# Mutational analysis of a nanobody designed against a bacterial cupin protein

The target was a bacterial (S)-ureidoglycine aminohydrolase cupin domain-containing protein, possibly a single domain of it. Its site spanned strands and loops, mixing acidic and basic side chains with nonpolar patches.

Target sequence: MIDLSVFTALSGIDLGQLKDKPTTLNPGQQEAAHSLWTSPDGVLEIGLWECTPGQFTADRSAAAEFCYFLEGRIVMTHLDGTKKTLGPGDAIMLPKGWKGTWEIQEHTRKIFVFFEG

Starting nanobody (VHH): EVQLVESGGGLVQPGGSLRLSCAASGFPLSKYRMSWVRQAPGKGLEWIGRINDKGKTSYNPSLESLVTISRDNSKNTLYLQMNSLRAEDTATYYCARNDPFNFPDVNGFDYWGQGTTVTVSS

In silico complex, binder last:
Amino acid sequence: MIDLSVFTALSGIDLGQLKDKPTTLNPGQQEAAHSLWTSPDGVLEIGLWECTPGQFTADRSAAAEFCYFLEGRIVMTHLDGTKKTLGPGDAIMLPKGWKGTWEIQEHTRKIFVFFEG
Amino acid sequence: EVQLVESGGGLVQPGGSLRLSCAASGFPLSKYRMSWVRQAPGKGLEWIGRINDKGKTSYNPSLESLVTISRDNSKNTLYLQMNSLRAEDTATYYCARNDPFNFPDVNGFDYWGQGTTVTVSS
């Protein structure tokens, strides 16, 4: 039997208690996440994430990530210094192997899809 | 209480092989993504690879030909097999449990072991 997963009211879902972000460059920066769906082999995951202002490092050597931003303002900086600014309604695809930093300029919420394959 | 204890480090000659162990307690190893990480003297952390909760592995591309990660669920133990070791592989090797919601980042860990030291001497 195929069972369809439906996710509604994504901007309003309570993601739980904020926790310190382990990769932060600005002590006190916090994040929360909520998993919506994980594939049977564990290589795909869809979820929601939120984060408070600050900068953090990111290393996607293990998984690619698609992000669609529901709120906030984010600047991503690739290793070569190239910057991308994102806000509500914007999306970005971070390929496996991407490394850089994120600057969260306003409280930010995204839906994400991670792919470990 | 979550604990991770690495063992199996030591002195090995260049070209040799070594298998490191990480005994986990306080949680079922098979239900978490687990990583191996290393730190050479005076250097930063380098992610080696990971096994997910379904047994699928992924590796740092620069190390992929040299390493194999496996686990034994009956012993709640994670392994790192290293082959064709070189002097630059001298490091302290750590096992770490990936944070469930920070797992895409190779540095997003919620628990670490104390490490085991591998020395590759010519």
């Amino acid at each position: 039997m195929i069972d369809l997963s439906v996710f509604t009211a994504l901007s309003g879902i309570d993601l739980g208690q904020l926790k310190d972000k382990p990769t932060t460059l600005n002590p006190g920066q916090q994040e929360a996440a909520h998993s919506l769906w994980t594939s049977p082999d564990g290589v795909l995951e869809i979820g929601l994430w939120e984060c408070t202002p600050g900068q953090f490092t990111a290393d996607r050597s293990a998984a690619a990530e698609f992000c669609y931003f529901l709120e906030g303002r984010i600047v991503m900086t690739h290793l070569d210094g190239t910057k991308k600014t994102l806000g509500p309604g914007d999306a970005i695809m971070l390929p496996k192997g991407w490394k850089g930093t994120w600057e969260i300029q306003e409280h930010t919420r995204k839906i994400f899809v991670f792919f470990e394959g | 209480e979550v604990q991770l204890v690495e063992s199996g480090g030591g002195l090995v000659q260049p070209g040799g092989s070594l298998r490191l162990s990480c005994a986990a307690s306080g949680f079922p190893l098979s239900k978490y993504r687990m990583s191996w990480v290393r730190q050479a003297p005076g250097k930063g952390l380098e992610w080696i690879g990971r096994i997910n909760d379904k047994g699928k592995t992924s590796y740092n591309p620069s190390l992929e030909s040299l390493v194999t990660i496996s686990r034994d669920n009956s012993k709640n133990t994670l392994y790192l097999q290293m082959n064709s070791l070189r002097a630059e592989d001298t490091a302290t090797y750590y096992c770490a449990r990936n944070d469930p919601f920070n797992f895409p980042d190779v540095n997003g860990f919620d628990y670490w072991g104390q490490g085991t030291t591998v020395t590759v001497s010519s």

All structures and binding outcomes were computed predictions, and none was tested experimentally. Residues are numbered sequentially along each chain, not by an antibody scheme.

In the starting design, which served as the first lead, CDR1 and CDR2 faced target D41–V43 and E116. CDR3 reached target K19, E31, A33, E45, F114 and the A58–A62 segment.

## 1. S58E and D105Y

In this binder, S58E with D105Y greatly reduced predicted binding. Binder S58 had only grazed target A62, whereas D105 had formed a salt bridge with target R60 and a hydrogen bond to the D59 backbone. The mutant had no reliable pose. Losing the aspartate was the likelier cause, although neither mutation was tested alone.

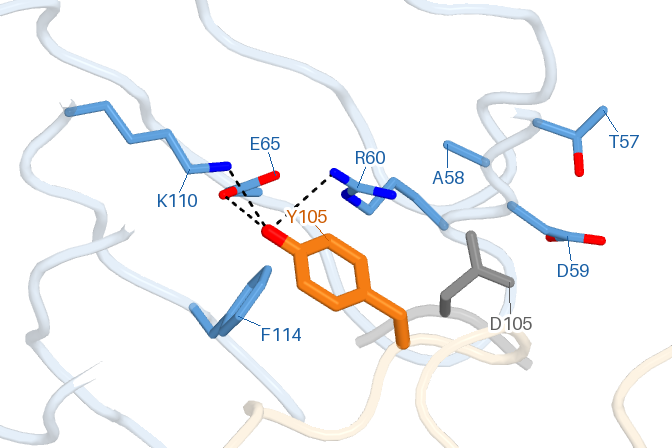
D105Y near target A58, D59 and R60, with the old side chain gray, the new one orange and target residues blue. The close-ups each come from a single predicted structure, whose polar contacts are dashed; the description keeps to bonds found in a majority of the models.

## 2. N102D

Carrying N102D, the binder was predicted to bind about as well as the current lead. A hydrogen bond to target E31 gave way to a salt bridge with target K21, but repulsion from E31 may have offset that gain. The mutation was not retained.

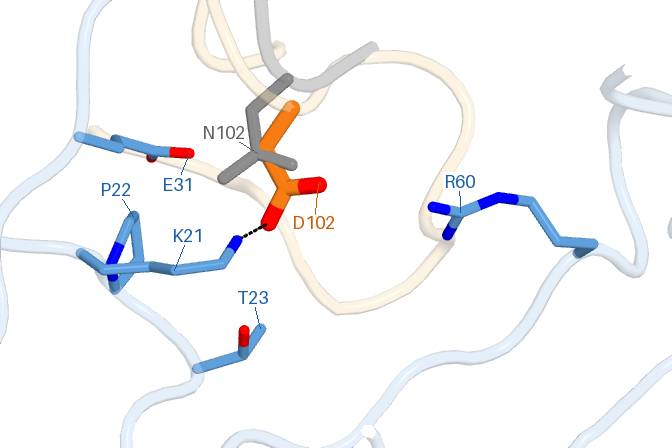
N102D beside target K21, E31 and R60.

## 3. V106K

In mutant V106K, predicted binding was diminished. The valine had rested against target D59, S61 and A62 while hydrogen bonding to D59, backbone to backbone. The mutant could not be placed confidently, suggesting that a long, charged side chain fitted this spot poorly.

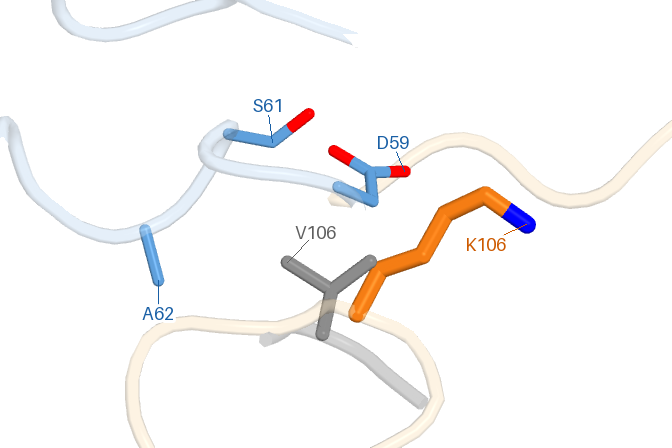
V106K beside target D59, S61 and A62.

## 4. N52R

Set against the current lead, the N52R variant was far inferior in predicted binding. The asparagine had hydrogen bonded to the backbone of target D41, and no dependable complex emerged with arginine, which was probably too long for that close approach.

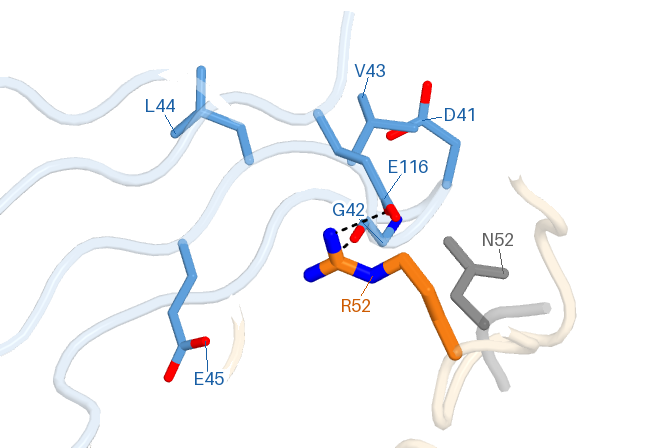
N52R near target D41, G42 and V43.

## 5. N107L

N107L did not appreciably alter predicted binding. The asparagine had only brushed target T23 and D59, and leucine brushed T23 alone, consistent with a peripheral position. Binder D99 lost its salt bridge to target K19 at no evident cost. The current lead was kept.

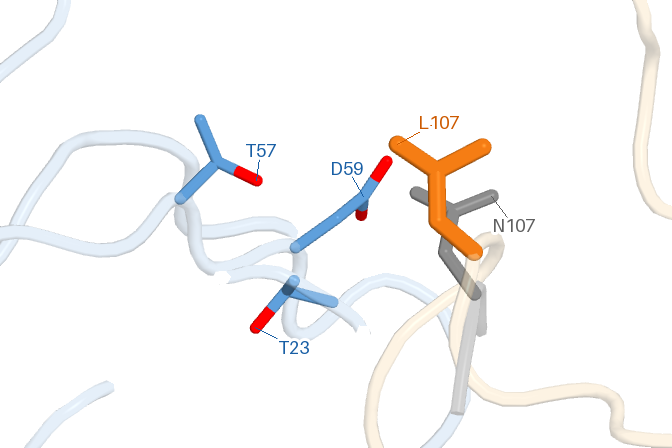
N107L near target T23, T57 and D59.

## 6. K56Y and F103R

Carrying K56Y and F103R, the binder formed a stronger predicted interaction than the current lead and replaced it. Y56 kept the lysine's contact with target V43 and extended to E116 and G117. R103 lay against target E45 and F114, as the phenylalanine had, and added a salt bridge to E45. Elsewhere, binder D99 traded its bridge to target K19 for contact with P22, and binder F101 reached target E31. Broader packing and charge pairing could each have helped, but their contributions were not separated.

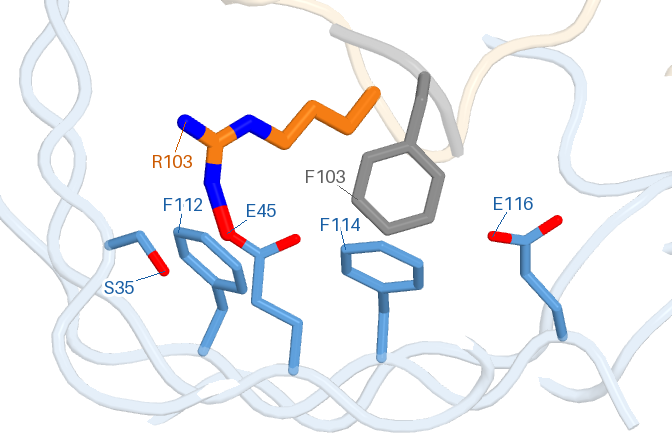
F103R beside target E45 and F114.

## 7. N102L

Mutant N102L showed diminished binding in the model. In the current lead, the asparagine hydrogen bonded to target K21. Leucine instead lay against target E45, while binder D99 and F101 lost their packing with target P22 and E31, respectively. A nonpolar residue here apparently shifted the loop away from its partners.

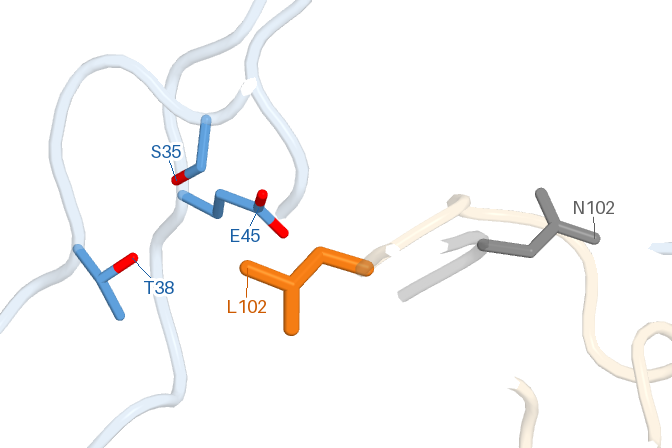
N102L near target S35, T38 and E45, with the old binder laid onto the new pose.

## 8. V106Y

The V106Y variant proved far inferior to the current lead in computed binding. The valine's fit against target D59, S61 and A62 gave way to an uncertain pose. As with lysine, a larger side chain may have prevented the backbones from pairing.

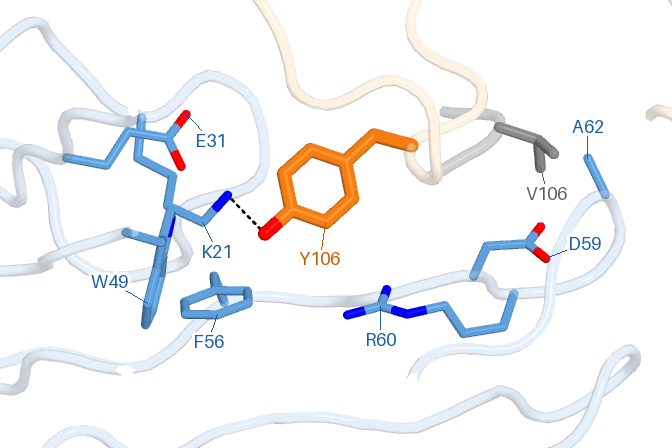
V106Y with target D59, R60 and A62.

## 9. R33I

In this binder, R33I boosted predicted binding and was carried forward. The arginine had bridged to target E45 and E116 and touched F114, whereas isoleucine made no lasting target contact. Binder S58 gained a hydrogen bond to target E116, and binder P104 gained contact with target E65. With binder R103 and R50 already pairing with target E45 and E116, removing R33 may have relieved a crowding of positive charges.

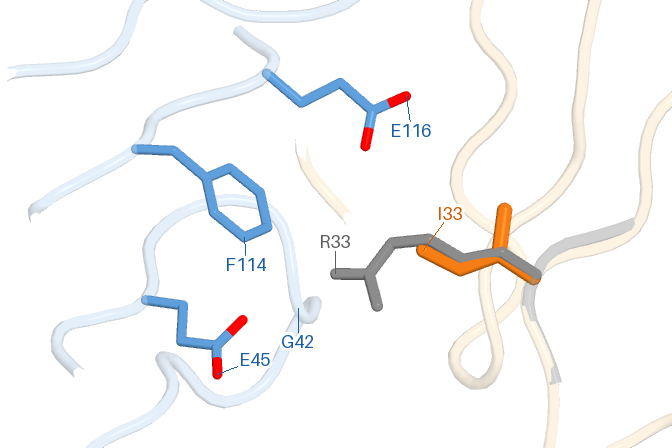
R33I near target E45, F114 and E116.

## 10. R50K

With R50K, the modelled interaction was far weaker than that of the current lead. The arginine had formed a salt bridge with target E116, and lysine yielded no trustworthy pose despite keeping the charge. The reach and hydrogen-bonding geometry of the guanidinium group probably mattered.

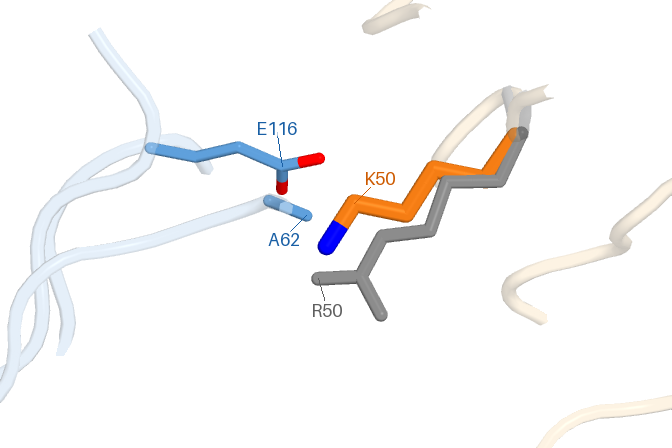
R50K laid onto the earlier design's pose, near target A62 and E116.

## 11. Y56T and V106Y

In the mutant combining Y56T and V106Y, predicted binding was sharply diminished. Binder Y56 had covered target V43 and E116, and V106 had paired with target D59, but the mutant's placement was uncertain. V106Y had been very damaging alone, so the effect of threonine could not be judged.

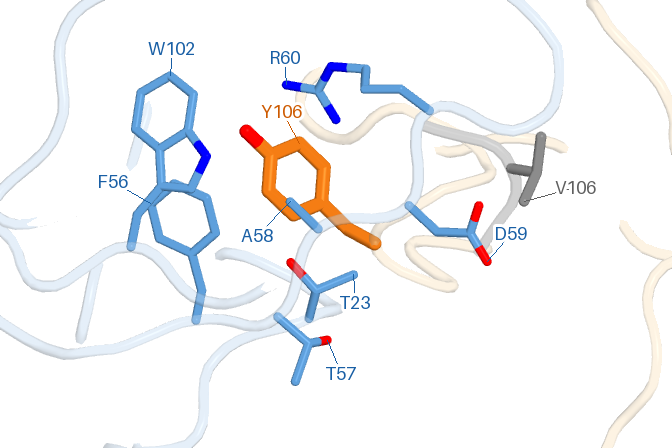
V106Y laid onto the earlier design's pose, near target A58, D59 and R60.

## 12. R103S and D105E

Compared with the current lead, the variant with R103S and D105E was predicted to be far inferior. The original residues had bridged to target E45 and R60, respectively, and no convincing complex remained. Serine removed a charge, and the longer glutamate may have misplaced one. Either could explain the result.

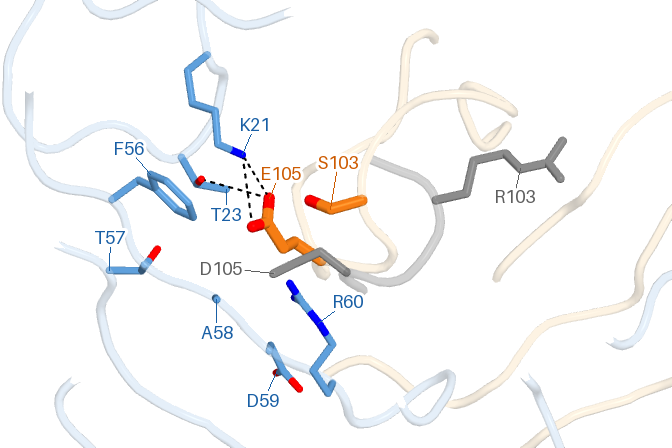
D105E and R103S with target A58, D59 and R60.

## 13. F101Y

F101Y left predicted binding essentially unaltered and was not adopted. Both rings lay across target K19, E31, A32 and A33. Tyrosine added a hydrogen bond to the backbone of target Q17, perhaps worth little more than a bond to water.

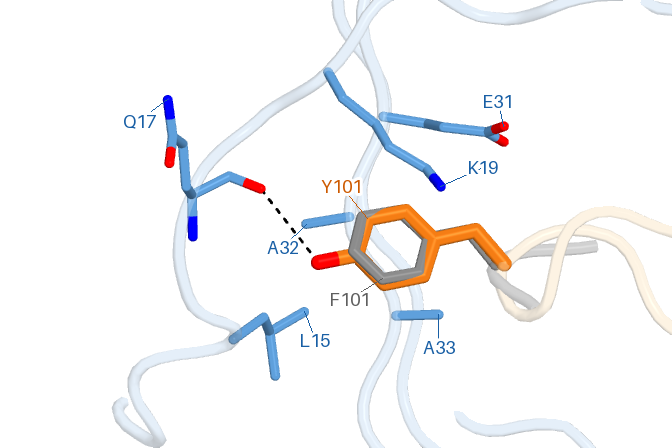
F101Y beside target Q17, K19 and E31–A33.

## 14. N102D

Carrying N102D, the binder now formed a stronger predicted interaction than the current lead, and the mutation was kept. In this background, asparagine had only skimmed target K21, T23, E31 and R60. Aspartate bridged to both K21 and R60, though still near the like-charged E31. The R60 bridge, absent in mutant 2, plausibly tipped the balance, showing how a mutation's value can depend on its surroundings.

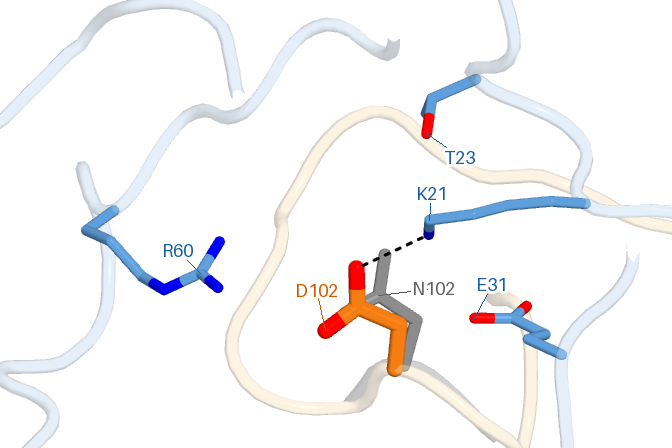
N102D among target K21, T23, E31 and R60.

## 15. K54L and D105Y

The mutant with K54L and D105Y had greatly diminished predicted binding. Binder K54 had leaned on target D41, and D105 had held target A58–R60. No well-defined pose was found. The parallel with mutant 1 pointed to D105Y, without excluding an effect of K54L.

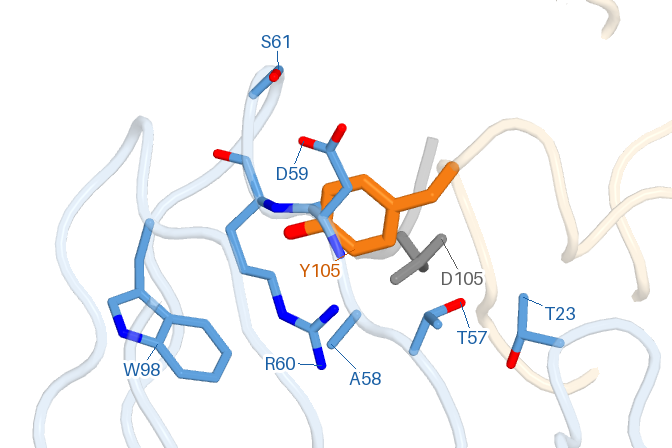
D105Y laid onto the earlier design's pose, near target A58, D59 and R60.

## 16. P104G

Against the current lead, the P104G variant was far inferior in modelled binding. Proline had nestled against target R60, E65 and F114, whereas glycine made only glancing contacts, and binder R103 also lost its packing with target F114. The ring probably both filled space and stiffened CDR3.

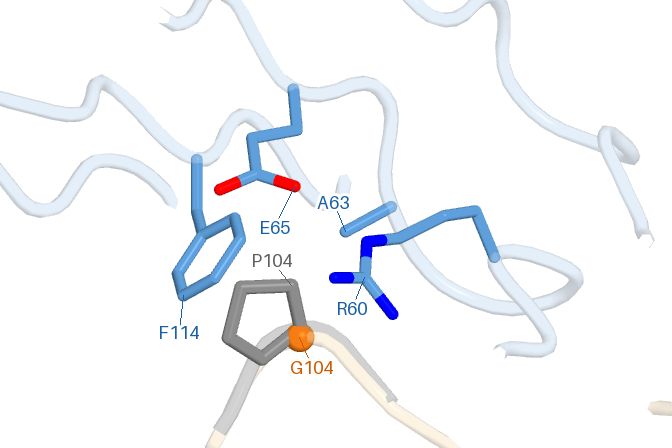
P104G beside target R60, A63, E65 and F114.

## 17. N107G

In this binder, N107G made little difference to predicted binding and was not retained. The asparagine's hydrogen bond to target D59 disappeared, as did binder V106's contact with target S61. As with leucine earlier, the position appeared tolerant.

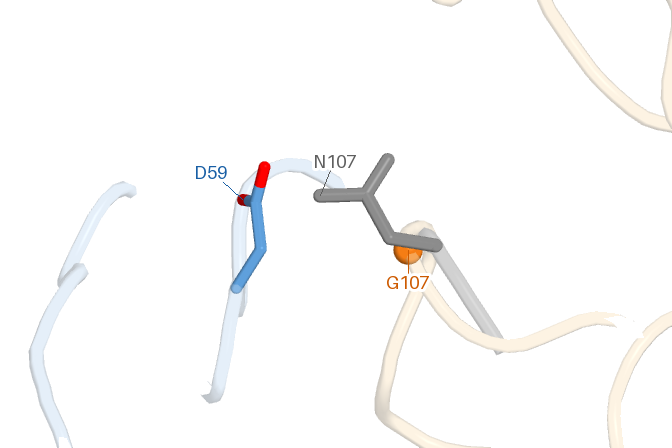
N107G beside target D59.

## 18. R50Y and S58L

With R50Y and S58L, the expected interaction was far weaker than that of the current lead. Both original residues had engaged target E116, arginine by a salt bridge and serine by a hydrogen bond. The mutant could not be positioned reliably, possibly because that carboxylate lost its partners. Neither mutation was isolated.

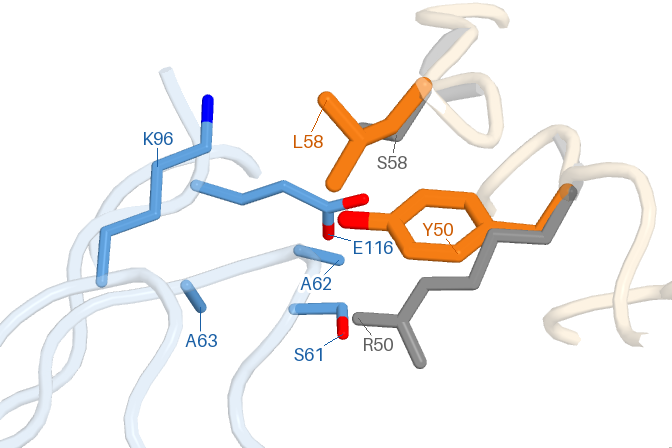
R50Y and S58L laid onto the earlier design's pose, near target A62 and E116.

## Final design and target preferences

The best design carried R33I, K56Y, N102D and F103R. It had a confidently modelled interface and far better predicted binding than the start.

Final sequence: EVQLVESGGGLVQPGGSLRLSCAASGFPLSKYIMSWVRQAPGKGLEWIGRINDKGYTSYNPSLESLVTISRDNSKNTLYLQMNSLRAEDTATYYCARNDPFDRPDVNGFDYWGQGTTVTVSS

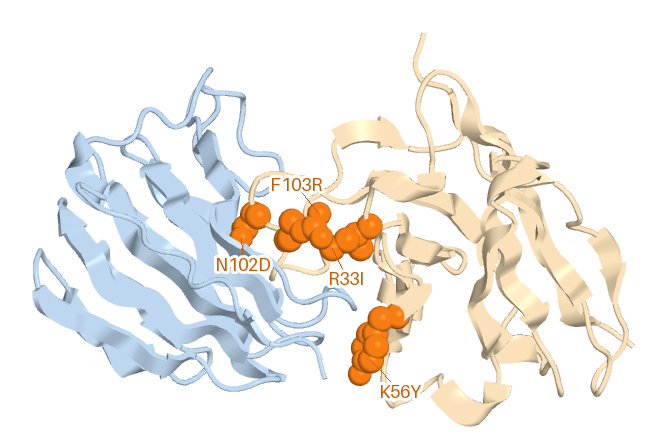
The final complex, with the target pale blue, the binder pale orange and side chains differing from the start as orange spheres.

The predictions favored a CDR3 matched to the target's charges, with aspartates at binder 102 and 105 serving target K21 and R60, and arginine at 103 facing target E45. They also favored proline at 104 against target F114 and a compact valine at 106 beside the target D59 backbone. In CDR2, the preferred design surrounded target E116 with R50, Y56 and S58 and kept the small, polar N52 against target D41. The evidence for binder positions 56, 58, 103 and 105 came only from paired mutations.

Binder position 101 accepted either aromatic ring tried, 107 tolerated leucine or glycine, and 33 did better with isoleucine than arginine despite losing contacts. The predictions disfavored larger residues at 52 and 106, leucine at 102, glycine at 104, probably tyrosine at 105, and replacement of R50, even by lysine.